# A minibinder against an archaeal flavodoxin family protein

The binder covers a surface of its target, an archaeal flavodoxin family protein, formed mainly by two helices, a strand and adjoining loops. This patch presents nonpolar side chains, charged groups and exposed backbone. Every structure and binding effect described here is a computational prediction, not an experimental measurement.

Target sequence: MYVLGVCGSPRKDGNTSVLMKEVLNGIEGEKEFISLAGLKINPCISCDRCWKENVDCVVEDDIKKIILKLEMCDAVVLGSPCYFKSVSAQLKMLMDRTVSIYSKETLKNKVGAAVVTQDVKGLGGIVVAHTIRNFYETHKILYAGGVIGEGGAEMGNIRNDEEAMKAASILAERVNELLKR

Starting binder, 73 residues: NEEDEEADKKIAKEALEEAKEKIAKAESPEEENEIAGEIMLKAMYKSKTGMGKAIIKLFNAITEIMLERLKAR

Predicted starting complex, target first:
Amino acid sequence: MYVLGVCGSPRKDGNTSVLMKEVLNGIEGEKEFISLAGLKINPCISCDRCWKENVDCVVEDDIKKIILKLEMCDAVVLGSPCYFKSVSAQLKMLMDRTVSIYSKETLKNKVGAAVVTQDVKGLGGIVVAHTIRNFYETHKILYAGGVIGEGGAEMGNIRNDEEAMKAASILAERVNELLKR
Amino acid sequence: NEEDEEADKKIAKEALEEAKEKIAKAESPEEENEIAGEIMLKAMYKSKTGMGKAIIKLFNAITEIMLERLKAR
């Protein structure tokens, strides 16, 4: 089992990373964690060359290697802070760039989990989790569920959200059970 | 306010009971996810507070219900 975590937070070691690592630590197998913070990533340019010409994405940056790792994994954990009731721009760039593999269906039947953190109380984290779920379902990835944590602005404070930390362990266990099927 | 927070707690409690009942009858993880998604979207739109603490707790609890169903299958 190879499990890939991709963190969309612009903060390399923030609350989203901490909660994602709690989930990853509970999943069996070889785990890799990638932070998008500081990587060379660009949006999709809507050139359509990937699907019209049946080639890899023509935009050369760090996203290309991450897409290859997505194709190799058995399970994926995507994490994002809640920014304006949406995923981070960084994660959205990755999501959009997967159009390059969409018609190949290479992500089909993998298991996917969502990790969301929010600084303020509100329902935005549910919208973000649903956005990540929709991305998984578009690629025919089996959604394992999600966890929403309230860490506030301080780095590492998510560990004090005991309910979220417990829910992260439960989510990891569901990923393990779904991988057995 | 207190009245709105109690309304959200009632919404979450009713949604959790619905989730337990419907997910127990689900025949696949895909059906569990469909049920969970519909319940969560409905609870979100019913919420009075915009603060959503009870509704966020519901979201995190539903994964446990789905895990229990998966293990029972």

Each round makes one change to the parent, the best binder so far, and is judged against it. Only improvements are carried forward.

## Contacts from binder helices 2 and 3

Problem: I55, in binder helix 3, rests against target L123 and I126. In which predicted bin does I55Y belong: stronger binder, weaker binder, or no change?

Solution: A much weaker binder is predicted. The variant cannot be placed reliably on the target, so its contacts are unknown. Tyrosine's large ring and polar hydroxyl probably fit poorly against these aliphatic side chains.

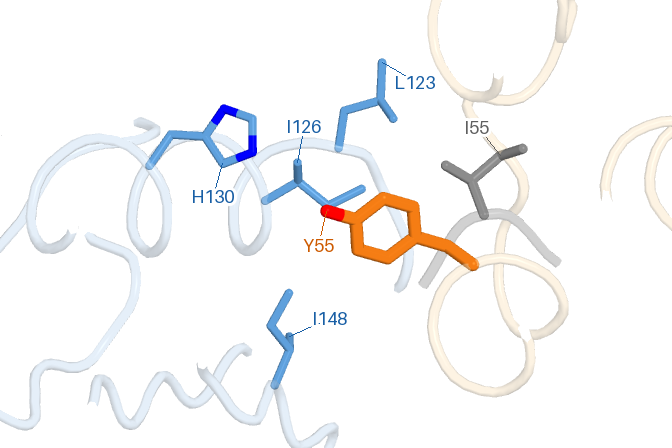
I55Y with target L123, I126, H130 and I148, showing the old side chain in gray, the new one in orange and target residues in blue. Each close-up shows one of several predicted models, with close polar atoms joined by dashes; some don't hold up in repeat predictions, and the text doesn't count them.

Problem: E34, in binder helix 2, only grazes target R133. What effect is E34D predicted to have on complex formation?

Solution: Complex formation is predicted to be essentially unaffected, and E34 stays. The shorter aspartate forms a salt bridge with target R133 but also lies near the negative target E137. Attraction and repulsion may cancel.

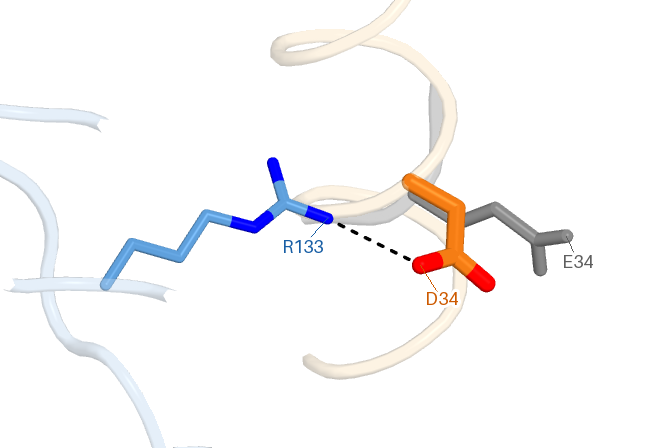
E34D beside target R133.

Problem: I56, in binder helix 3, nestles against target I126 and I148. Is I56Q a predicted gain-of-affinity substitution?

Solution: No, predicted affinity falls sharply, and no dependable bound arrangement emerges. Glutamine likely loses isoleucine's close fit while putting an amide, which needs hydrogen bond partners, between nonpolar side chains.

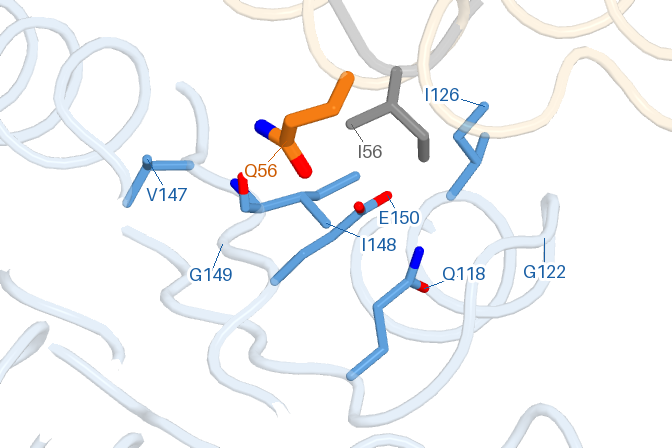
I56Q overlaid on the parent's pose, with target residues including Q118, I126, I148 and E150.

Problem: P29, in binder helix 2, touches target L142 and L178. Would you sort P29G as a predicted stronger binder, weaker binder, or no change?

Solution: Weaker, by prediction. Glycine makes no lasting target contact, and binder E30 loses its contact with target L142, although binder L70 gains packing and a backbone hydrogen bond with target R181. The proline ring probably supplies both nonpolar surface and local rigidity, neither of which glycine offers.

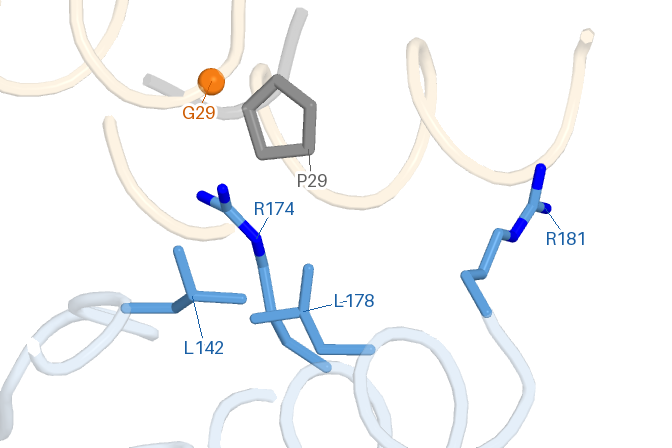
P29G with target L142, R174, L178 and R181.

Problem: Binder I56 lies against target I126 and I148. What do you predict I56L does to complex formation?

Solution: Complex formation is predicted to be disfavoured. Leucine reaches the same target residues, and binder K53 gains contact with target K121, so the contacts alone do not explain the loss. Leucine and isoleucine differ only in branching, which suggests that shape matters here as well as hydrophobicity.

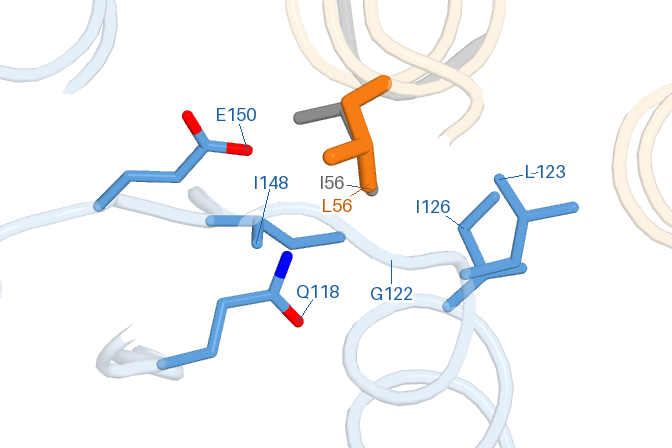
I56L among target residues including L123, I126 and I148.

Problem: K57, in binder helix 3, lies against target E163 and forms a salt bridge with it. Is K57R expected to raise affinity?

Solution: No, predicted affinity is about the same, and K57 stays. Arginine keeps both the packing and the salt bridge, so either positive side chain appears to serve.

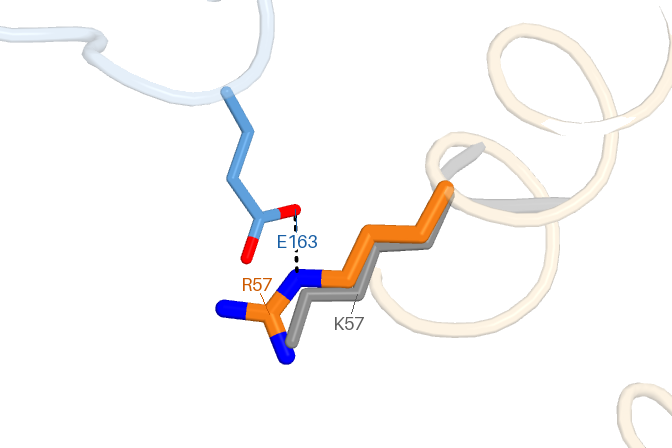
K57R beside target E163.

## The binder loop and the region around the target strand

Problem: G52, in the loop between binder helices 2 and 3, just brushes target L123. Is G52L predicted to give a stronger binder, a weaker binder, or no change?

Solution: A far weaker binder is predicted, with no trustworthy placement on the target. Leucine may crowd target L123, or the loop may need a backbone conformation that only glycine adopts easily.

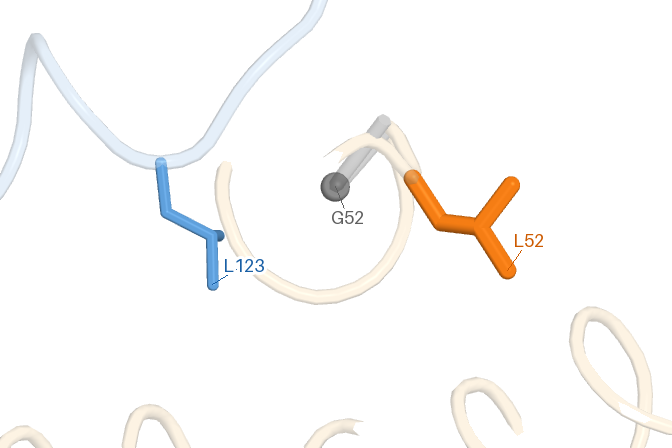
G52L beside target L123.

Problem: F59, in binder helix 3, spreads across target A129, G146, V147 and I148. How is F59L expected to affect complex formation?

Solution: It is predicted to leave complex formation much as it was, and F59 stays. Leucine retains only target I148. Binder P29 loses contact with target L142, and the salt bridges from binder E32 and K57 to target R174 and E163 disappear. A new hydrogen bond from binder N60 to target E163 may partly compensate.

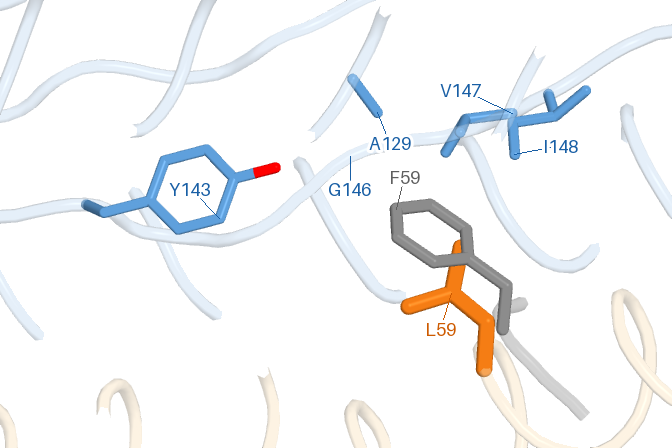
F59L with target A129, Y143, G146, V147 and I148.

Problem: N33, in binder helix 2, touches target Y143, hydrogen bonds to its backbone, and makes a backbone hydrogen bond with target R133. Does N33D bring a predicted gain in affinity?

Solution: No, it reduces predicted affinity. Aspartate touches both target residues and forms a salt bridge with R133, but the original hydrogen bonds vanish. Binder T63 also loses its bond to the backbone of target G146, while binder L67 gains contact with target E177. Unlike asparagine, aspartate cannot donate a side-chain hydrogen bond, and the new charge pair apparently does not repay that loss.

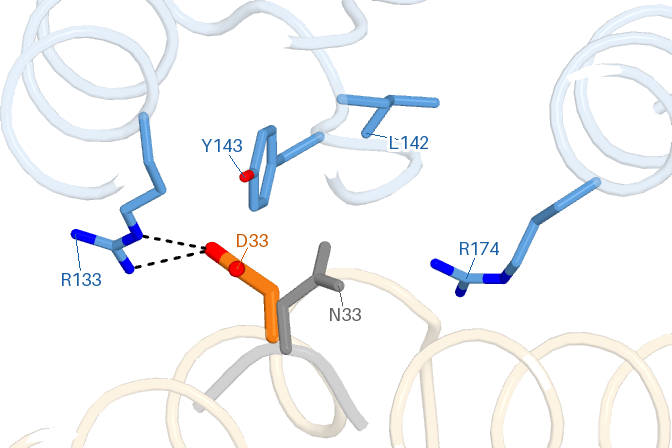
N33D with target R133, L142, Y143 and R174.

## Binder positions 51 and 59

Problem: M51, in the binder loop, leans on target K121 and shares a backbone-to-backbone hydrogen bond with target G122. Which predicted bin fits M51E: stronger binder, weaker binder, or no change?

Solution: A stronger binder is predicted, and M51E joins the parent. Glutamate preserves both interactions. No salt bridge appears, but a negative charge near the positive target K121 plausibly adds attraction.

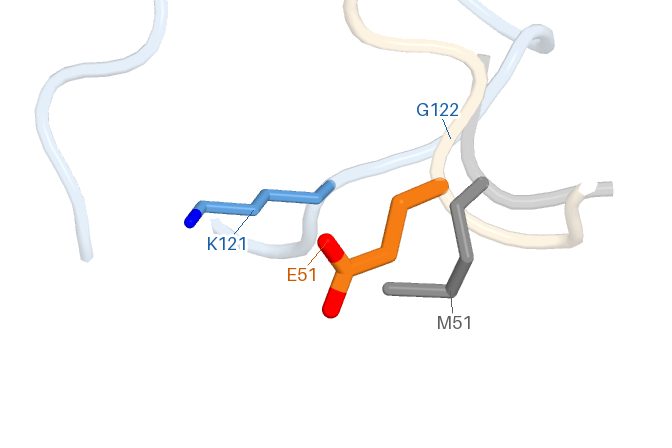
M51E with target K121 and G122.

Problem: Binder E51 now touches target K121 and bonds through its backbone to target G122. What is the predicted outcome of E51K for complex formation?

Solution: Complex formation is predicted to be disfavoured. Lysine only skims target K121, G122 and L123, and the backbone bond is gone, although binder N60 picks up contact with target V147. Repulsion from target K121 is a likely cause.

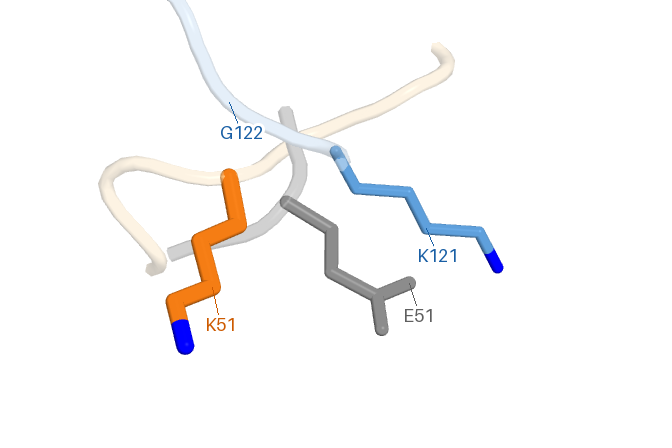
E51K with target K121 and G122.

Problem: Binder F59 covers target A129 and the strand from G146 to I148. Is F59M a predicted gain-of-affinity substitution?

Solution: No, modelled affinity hardly moves, and F59 stays. Methionine keeps only target I148, binder M40 loses contact with target I126, and binder N60 again gains a hydrogen bond to target E163. Together with F59L, this suggests that a sizeable nonpolar side chain suffices without an aromatic ring.

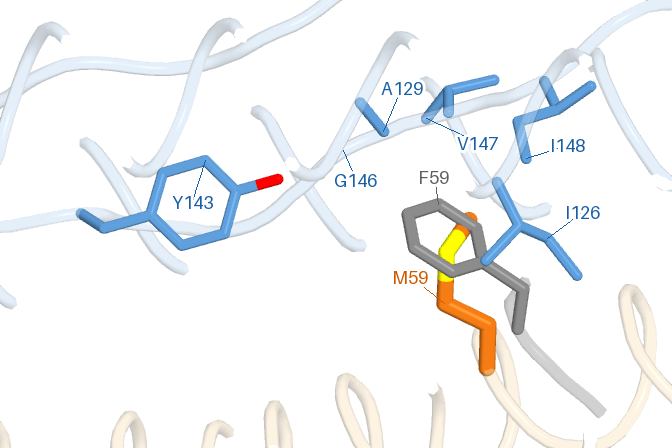
F59M with target I126, A129, Y143, G146, V147 and I148.

Problem: Binder E51 sits against target K121, its backbone bonded to target G122. Should E51R be sorted as a predicted stronger binder, weaker binder, or no change?

Solution: A weaker binder is predicted, and E51 stays. Arginine keeps both the packing and the backbone bond. Methionine, glutamate and arginine thus make the same contacts with different outcomes, which points to charge: beside target K121, negative seems preferable to neutral or positive.

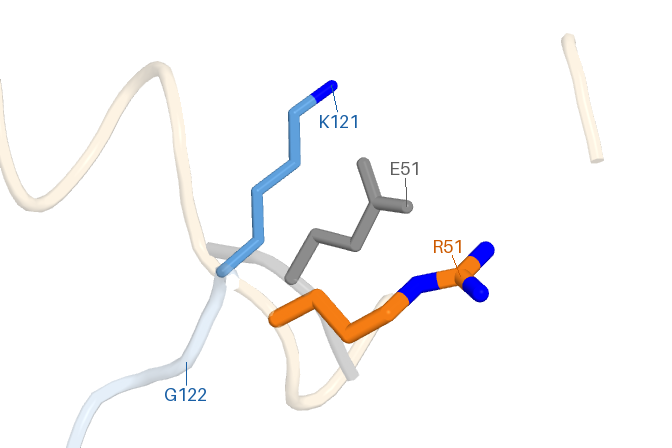
E51R with target K121 and G122.

## The flanks of the binder helices

Problem: E64, in binder helix 3, lies against target I170. What effect do you predict for E64K on complex formation?

Solution: Complex formation is predicted to be favoured, and E64K is carried forward alongside M51E. Lysine still touches target I170 and adds no salt bridge. Its long hydrocarbon stem may suit that isoleucine, while its charge may complement the target helix bearing E163, E173 and E177 from a distance.

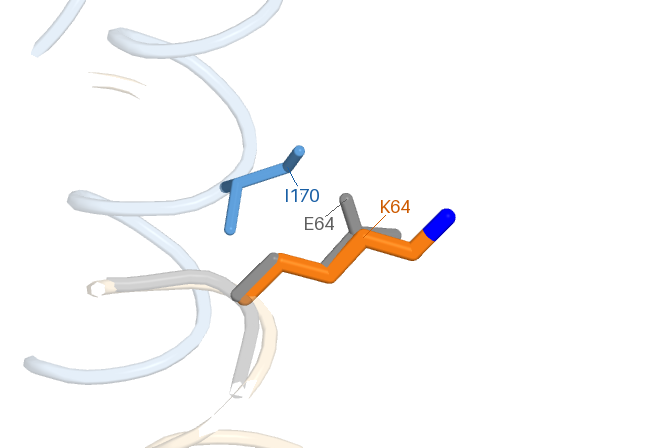
E64K beside target I170.

Problem: L41, in binder helix 2, makes only glancing contact with target H130. Is L41K expected to bring a gain in affinity?

Solution: Yes, predicted affinity improves, and L41K joins the parent. Lysine has no persistent target contact, and binder M44 loses its contact with target V127, so the contacts do not explain the gain. A charged side chain may simply suit a position that is possibly exposed to water.

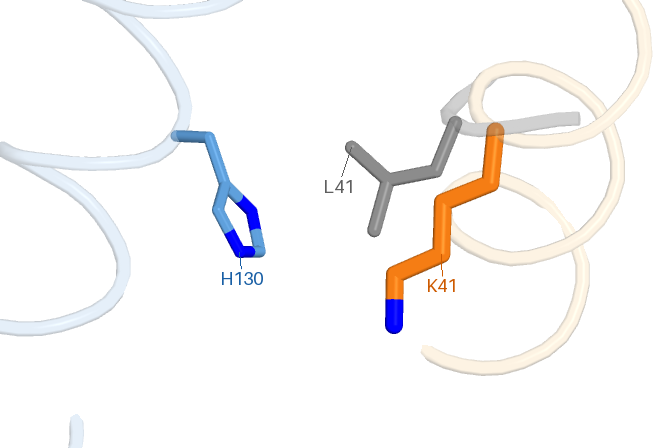
L41K beside target H130.

## The whole interface

The best design combines L41K, M51E and E64K. It is predicted to bind far better than the starting design, and its interface is modelled with confidence.

Final binder: NEEDEEADKKIAKEALEEAKEKIAKAESPEEENEIAGEIMKKAMYKSKTGEGKAIIKLFNAITKIMLERLKAR

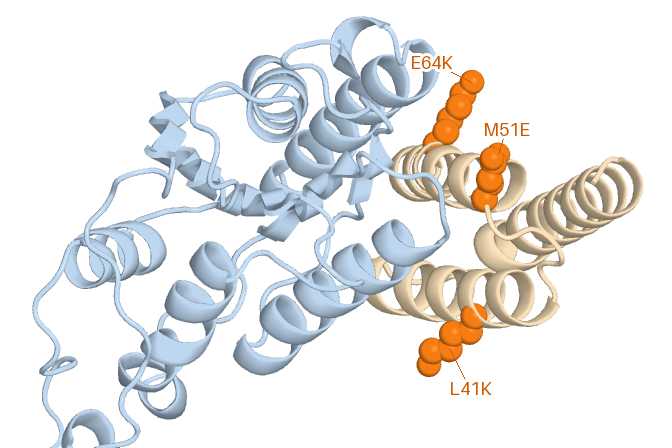
The final complex, with the target in pale blue, the binder in pale orange and the side chains changed by L41K, M51E and E64K as orange spheres.

The predictions favour a closely fitted nonpolar centre, with binder I55 and I56 against the patch formed by target L123, I126 and I148. Binder position 59 accepts phenylalanine, leucine or methionine. In binder helix 2, they favour proline at 29 against target L142 and L178, and asparagine at 33 to bond with the backbone of target Y143. Binder N60, T63, M66, L67, L70 and K71 extend the interface along helix 3, though their preferences are untested.

Around this centre, the predictions favour glycine at binder position 52, glutamate at 51 beside target K121, and lysine at binder positions 41 and 64. Either lysine or arginine at binder position 57 pairs with target E163. Within the binder, they argue against added bulk at 52 or 55, a polar or differently branched side chain at 56, glycine at 29, positive charge at 51, and trading the hydrogen bonds of N33 for a salt bridge.